# Reading the interface of a minibinder and a Haloprofundus protein

The surface our binder covers is a helical stretch of a DUF7344 domain-containing protein from Haloprofundus. Acidic and basic side chains crowd one end, while the middle offers isoleucine, threonine, histidine and valine. The binder, an 88-residue miniprotein, meets it with its first and second helices.

Target sequence: MAQKSNTEAVTTSRLLSSQRRVHALLALREAEAAMTLPVLVYETALREVDSPSDVTEDHLERVEITLRHVHLPKLAEFEVIRHDPDDERVSLTDDVETLESIIEAVF

Starting binder: SRERERERRALRALRTILEIILELLEEKGMRPEDEEVRTLLDLAEEVATAPEFRGAKGPVVGLLPAAVEGDVEAIRRVLRRVRALERR

Predicted structure:
Amino acid sequence: MAQKSNTEAVTTSRLLSSQRRVHALLALREAEAAMTLPVLVYETALREVDSPSDVTEDHLERVEITLRHVHLPKLAEFEVIRHDPDDERVSLTDDVETLESIIEAVF
Amino acid sequence: SRERERERRALRALRTILEIILELLEEKGMRPEDEEVRTLLDLAEEVATAPEFRGAKGPVVGLLPAAVEGDVEAIRRVLRRVRALERR
Repeated sequence: MAQKSNTEAVTTSRLLSSQRRVHALLALREAEAAMTLPVLVYETALREVDSPSDVTEDHLERVEITLRHVHLPKLAEFEVIRHDPDDERVSLTDDVETLESIIEAVF
Repeated sequence: SRERERERRALRALRTILEIILELLEEKGMRPEDEEVRTLLDLAEEVATAPEFRGAKGPVVGLLPAAVEGDVEAIRRVLRRVRALERR
């Protein structure tokens, strides 16, 4: 059946519709380890600017708000990440098929 | 004071949320019914009705119904009031 492929394509398209969400996923992939939310916020913000000195406190606050309330919940809903309820750690899930689809789409 | 500092943090958070919403609606071409915008509108309402907003509620609450439906002009009016309160 093609339903599995269609579901993966729809899921990938929805998850990649936000550059910030893509940047967060790339940060998690490159780390190959769980991150705390503050670290993920900083790593995501870095990918949105040309130089580390361009990361401001206002920029970090905007990244944190959208990651915490919008992007990480959506990524967790689709089982792409694990987000500890205590919000201390975020990591990529073990779901190989979902991750492969996202990785291929980014490249 | 601890109480005024909590109110100040809540005002800053609300300002930031409203600024993000306007960016999504006006610069990114999104709509109020899009899930990302809806989520942020709900968050803004939650912050604006929180106990920390005790002294600031009156100026903001009257405009809140139209703002949480995604009316850009209402959002701008709430944002102007939040910014004014933040400067006090």

Every structure and every change in binding here is computed by a model, and none is measured. Each candidate carries mutations in the binder and is compared with the baseline, the best design so far.

## The helices facing H69, D58, V70 and R62

We begin with L to K at position 43, in helix 2, where the leucine rests against the target's H69. Does the model expect this to help or harm binding? It harms it. No reliable bound pose emerges, perhaps because a flexible, charged lysine is a poor substitute for a nonpolar surface against the histidine ring.

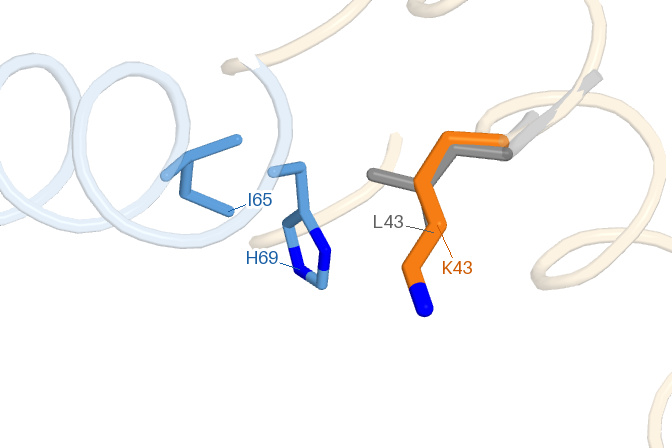
L to K at position 43 near target I65 and H69, with the old side chain gray, the new one orange and target residues blue. In every panel, a dashed line is a polar contact in that particular model; a bond that most other predictions lack is treated as absent in the text.

Next is R to Q at position 15, a helix 1 arginine that only grazes the target's D58. Is this candidate predicted to bind less well than the baseline? Yes, much less well, and the model cannot place it with confidence. So light a contact hardly explains the loss, though removing a positive charge near an acidic patch may contribute.

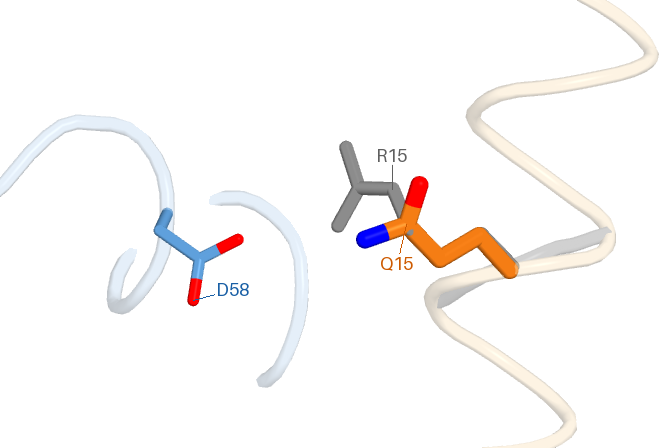
R to Q at position 15, overlaid on the baseline pose, with target D58.

Two helix 2 mutations come together: E to F at position 36 and T to Y at position 39. The glutamate lies against the target's V70, and the threonine brushes H69 and V70. Does the pair strengthen or weaken the modelled complex? It weakens it greatly, leaving the pose uncertain. The aromatic rings may be too bulky here, but this candidate cannot separate their effects.

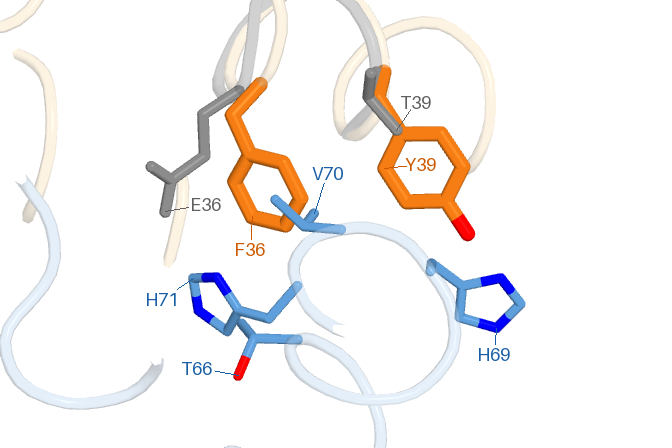
E to F at position 36 and T to Y at position 39, overlaid on the baseline pose, with target T66, H69, V70 and H71.

Back in helix 1, E23 forms a salt bridge with the target's R62. Does E to L at position 23 impair predicted binding? Yes, severely, and no dependable pose is found. Leucine cannot pair with arginine, and it may also sit poorly in such polar surroundings.

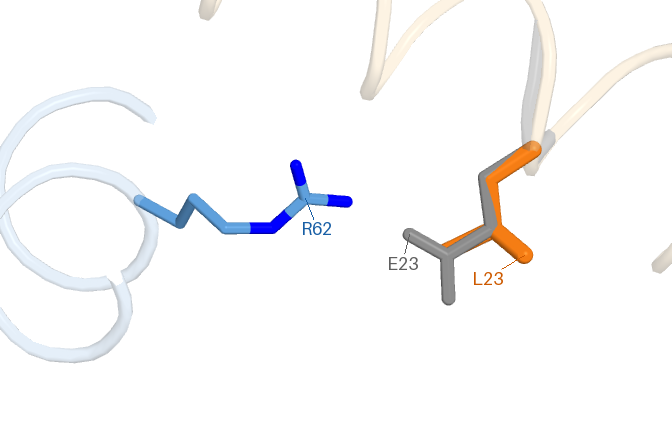
E to L at position 23, overlaid on the baseline pose, with target R62.

Now take T to E at position 16 with E to D at position 33. The threonine, in helix 1, nestles against the target's E61, R62 and I65, while E33 sits in a loop with no lasting target contact. Does the pair raise predicted binding? It doesn't; it lowers it sharply, and the pose is unresolved. A new negative charge beside the target's D58 and E61 is a plausible cause, although the loop mutation could share the blame.

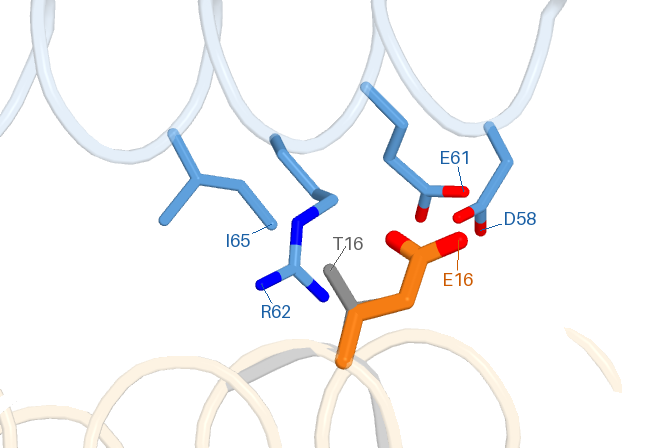
T to E at position 16, overlaid on the baseline pose, with target D58, E61, R62 and I65.

L to F at position 43 offers the target's H69 an aromatic neighbor in place of leucine. Should that help or harm, according to the model? It harms, and badly. The binder has no trustworthy placement, which suggests that nonpolar character is not enough and that the rigid ring fits poorly.

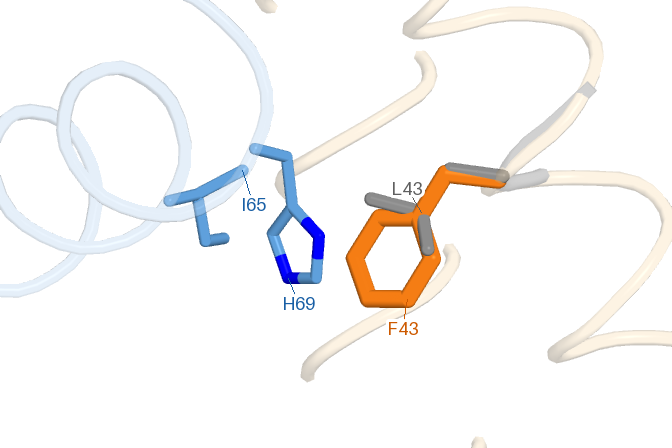
L to F at position 43, with target I65 and H69.

E to L at position 36 puts a hydrophobic residue where glutamate meets the target's V70. Is the candidate expected to bind less well than the baseline? Yes, far less well, with no convincing pose. Leucine looks like a natural partner for valine, so the contact alone does not explain this.

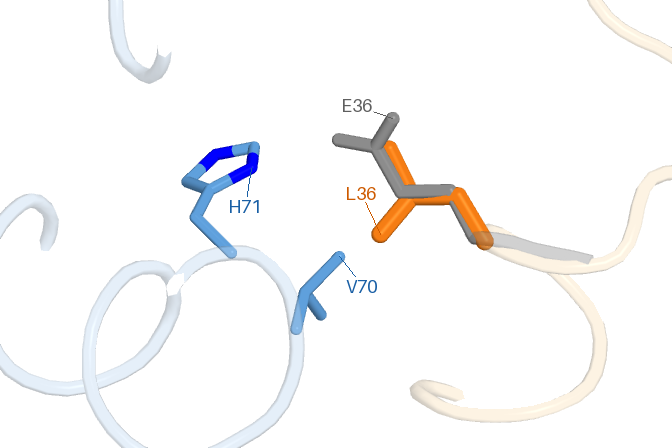
E to L at position 36, overlaid on the baseline pose, with target V70 and H71.

## Around I65 and the binder's loop

In helix 1, I17 leans on the target's I65. Does I to T at position 17 strengthen or weaken the predicted complex? It strengthens it, and this candidate becomes the baseline. The threonine only skims I65, and the salt bridge from binder E23 to target R62 disappears, so that bridge is evidently dispensable here. Lost contacts do not explain a gain, though a smaller side chain might let the helix settle differently.

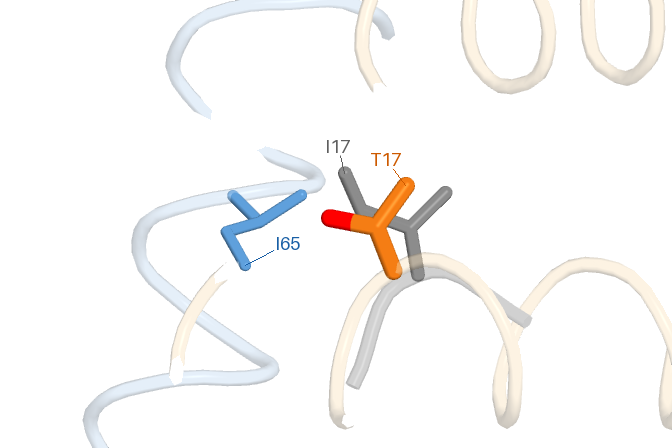
I to T at position 17, with target I65.

R to P at position 31, in the loop, arrives with T to G at position 49, in helix 2. Neither original residue keeps in contact with the target. Do these mutations impair modelled binding? Yes, heavily, and the model finds no secure pose. The cause may lie in the binder's own fold, since proline restricts a backbone and glycine tends to loosen a helix. Either or both could be responsible.

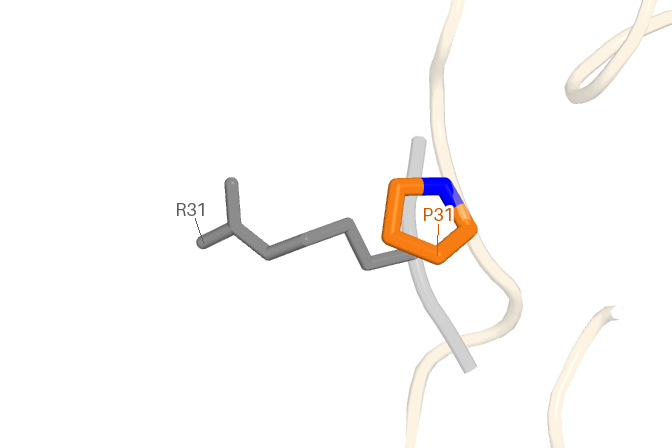
R to P at position 31, overlaid on the baseline pose, with no target residue close enough to draw.

The next candidate combines A to R at position 13 with I to L at position 20, both in helix 1. The alanine lightly touches the target's E61 and I65, and the isoleucine sits against R62, I65 and T66. Does the combination raise predicted binding? It does, and both mutations join the baseline.

R13 forms salt bridges with the target's E61 and E64 and lies along I65, though it also comes near the like-charged R68. L20 keeps the isoleucine's partners. Arginine suits such a spot, with a hydrocarbon stem for packing and a charged tip for the acids. It is the more obvious explanation, but neither mutation is tested alone.

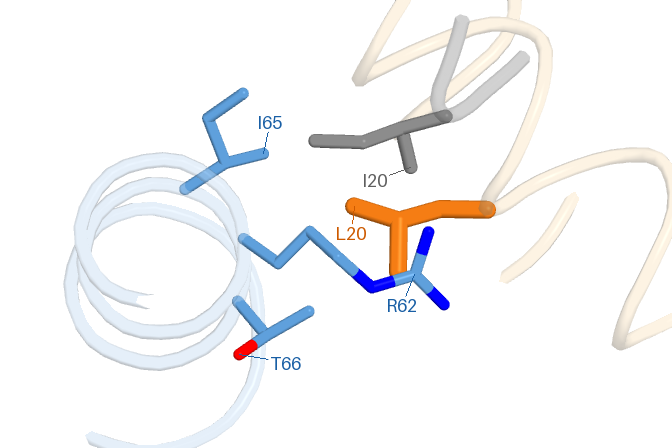
I to L at position 20, with target R62, I65 and T66.

## From the loop along helix 2

E to L at position 36 returns on this updated baseline, where the glutamate still contacts the target's V70. Is it predicted to help or harm this time? It harms, again by a wide margin and without a reliable pose. The same result in two backgrounds suggests that the glutamate's charge or polarity matters in a way its packing does not reveal.

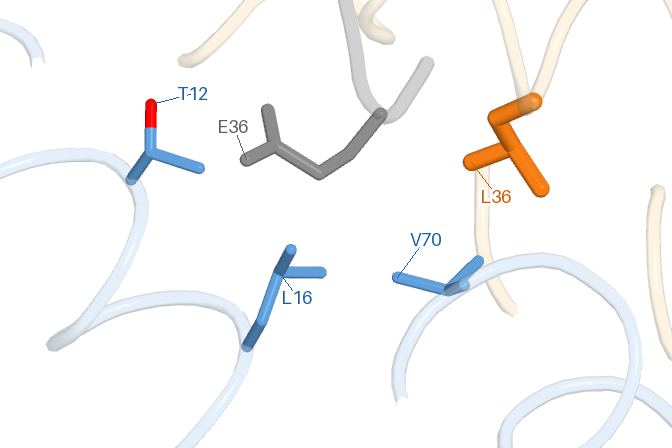
E to L at position 36, overlaid on the baseline pose, with target T12, L16 and V70.

One turn along helix 2, L40 also presses on the target's V70. With L to Q at position 40, does the model expect weaker binding than the baseline's? Yes, much weaker, and the placement becomes uncertain. Glutamine is similar in size, but its amide probably finds no hydrogen bond partner on a valine side chain.

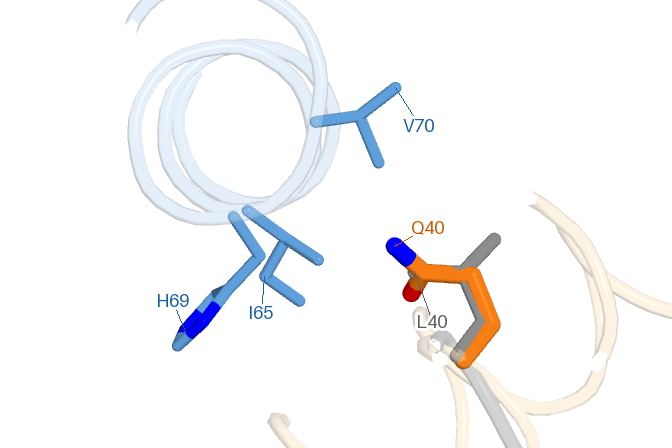
L to Q at position 40, overlaid on the baseline pose, with target I65, H69 and V70.

The loop residue M30 has no persistent contact with the target. Does M to L at position 30 strengthen or weaken the computed complex? It does neither, and the baseline keeps its methionine. Leucine makes no steady contact either, as fits a conservative swap outside the binding surface.

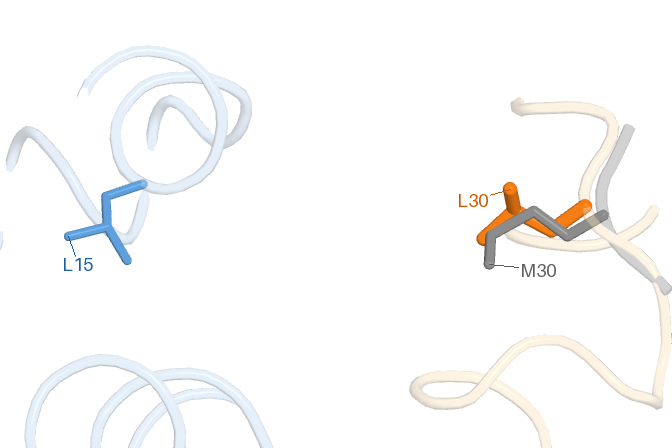
M to L at position 30, with target L15.

L to I at position 43 changes only the branching of the side chain that meets the target's H69. Does it impair predicted binding? Yes, it does. Isoleucine still lies against H69, so the difference is probably one of fit or of helix stability, as isoleucine branches closer to the backbone. Lysine, phenylalanine and isoleucine all fall short of leucine here.

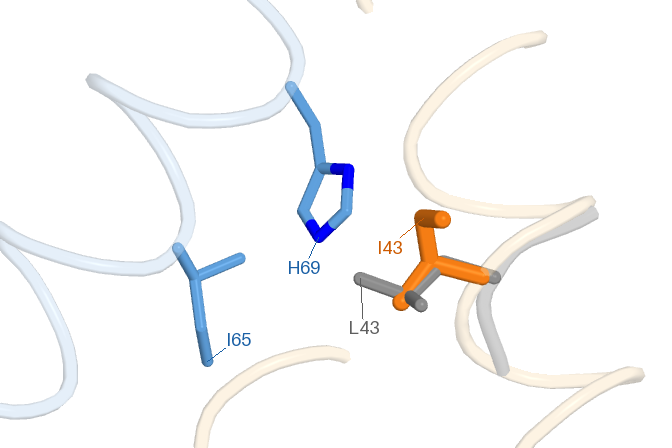
L to I at position 43, with target I65 and H69.

L to D at position 40 swaps the leucine on the target's V70 for a short acid. Does that raise modelled binding? It doesn't; it lowers it steeply, and no credible pose remains. Aspartate likely gives up the hydrophobic contact and is also costly to shield from water.

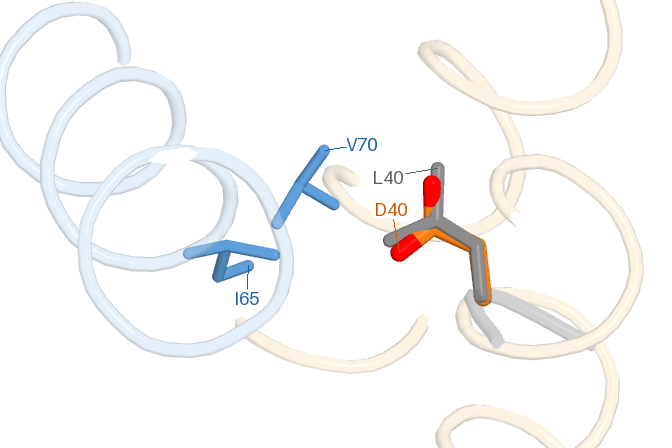
L to D at position 40, overlaid on the baseline pose, with target I65 and V70.

Near the start of helix 2, E35 makes a salt bridge with the target's K74. Is E to L at position 35 expected to help or harm? It harms. The leucine holds no steady contact with the target, so losing the charge pair is the simplest reading.

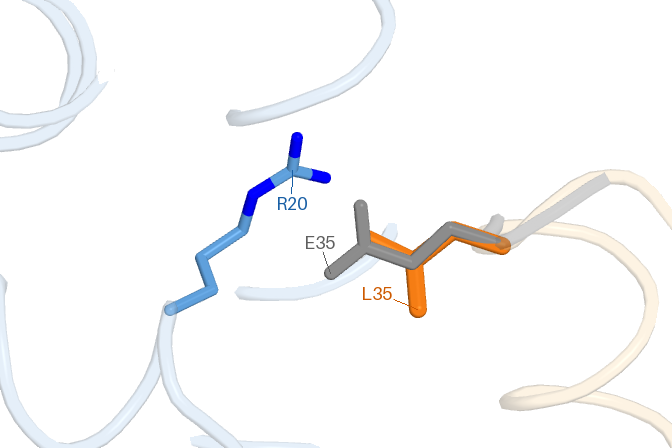
E to L at position 35, with the old binder overlaid on the new pose and target R20 drawn.

L to T at position 40 presents the target's V70 with a small, partly polar residue instead of leucine. Is this candidate predicted to bind less well? Yes, far less well, and its pose is in doubt. Together with glutamine and aspartate, threonine suggests that this position needs a sizeable nonpolar side chain.

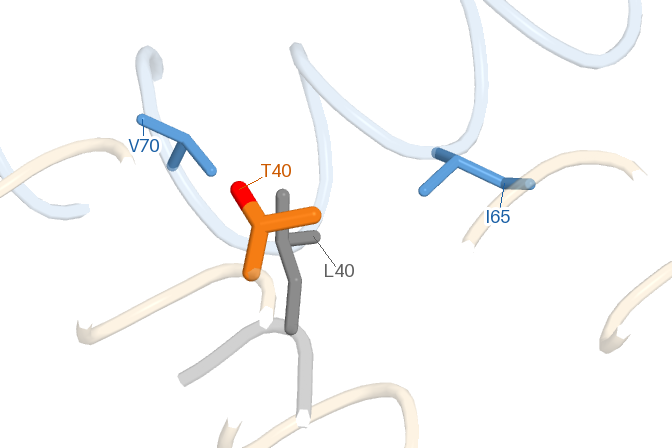
L to T at position 40, with target I65 and V70.

## Facing E61, R62 and I65

T to H at position 16 is paired with M to Y at position 30. The threonine touches the target's E61, R62 and I65, while the loop methionine has no regular partner there. Does the pair strengthen or weaken the predicted complex? It weakens it. The binder adopts a different pose, in which H16 loses steady contact and Y30 lies against R62 and I65. Histidine may fit poorly, or tyrosine may draw the binder into a less favorable arrangement, and we cannot tell which.

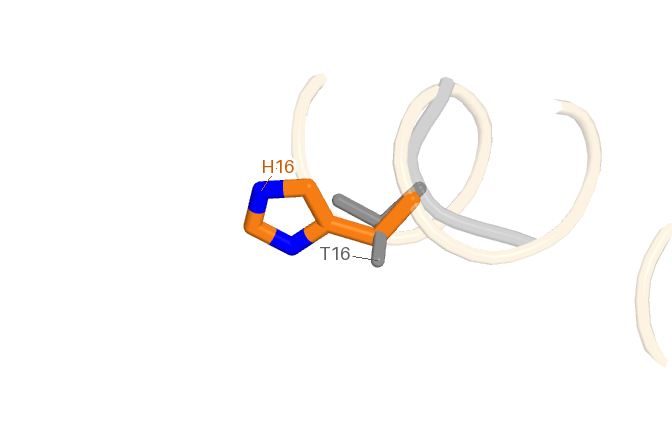
T to H at position 16, with the old binder overlaid on the new pose and no target residue close enough to draw.

T to L at position 16 alone replaces that same threonine against the target's E61, R62 and I65. Does it impair predicted binding? No, it improves it, and the leucine is carried forward. L16 packs against D58, E61 and R62, trading I65 for D58. It probably covers the hydrocarbon portions of these charged side chains without adding a charge or a rigid ring, and leucine also favors a helix more than threonine does.

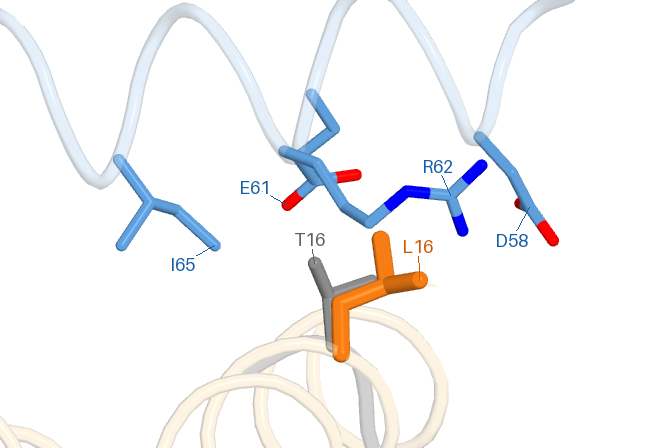
T to L at position 16, with target D58, E61, R62 and I65.

## The whole interface

That candidate is the best overall. It carries A to R at position 13, T to L at position 16, I to T at position 17 and I to L at position 20. It is predicted to bind far better than the starting design, with a confidently modelled interface.

Final binder: SRERERERRALRRLRLTLELILELLEEKGMRPEDEEVRTLLDLAEEVATAPEFRGAKGPVVGLLPAAVEGDVEAIRRVLRRVRALERR

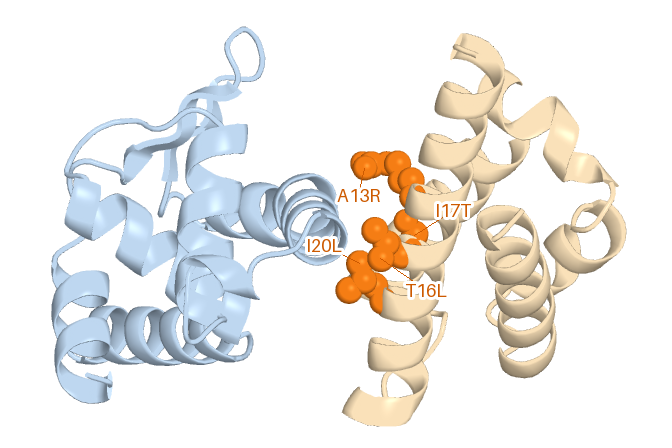
The final complex, with the target pale blue, the binder pale orange and side chains that differ from the start as orange spheres.

At the target's acidic end, the predictions favor positive charge on helix 1. In the final model, binder R12 pairs with target E57 and E61, R13 with E61 and E64, and R15 with D58. Beside these arginines they favor leucines, with L16 against D58, E61 and R62, and L20 against I65 and T66. At position 17, threonine does better than isoleucine.

On helix 2, the predictions favor the starting residues: L40 and E36 against the target's V70, and L43 and T39 against H69. They also prefer glutamate to leucine at positions 23 and 35, although neither salt bridge features in the final interface.

The changes to avoid, on these predictions, are polar residues at position 40, a charged, aromatic or differently branched residue at 43, leucine at 36 and glutamine at 15. Aromatics at 36 and 39, glutamate or histidine at 16, and proline at 31 or glycine at 49 also call for caution, though each appears only as part of a pair.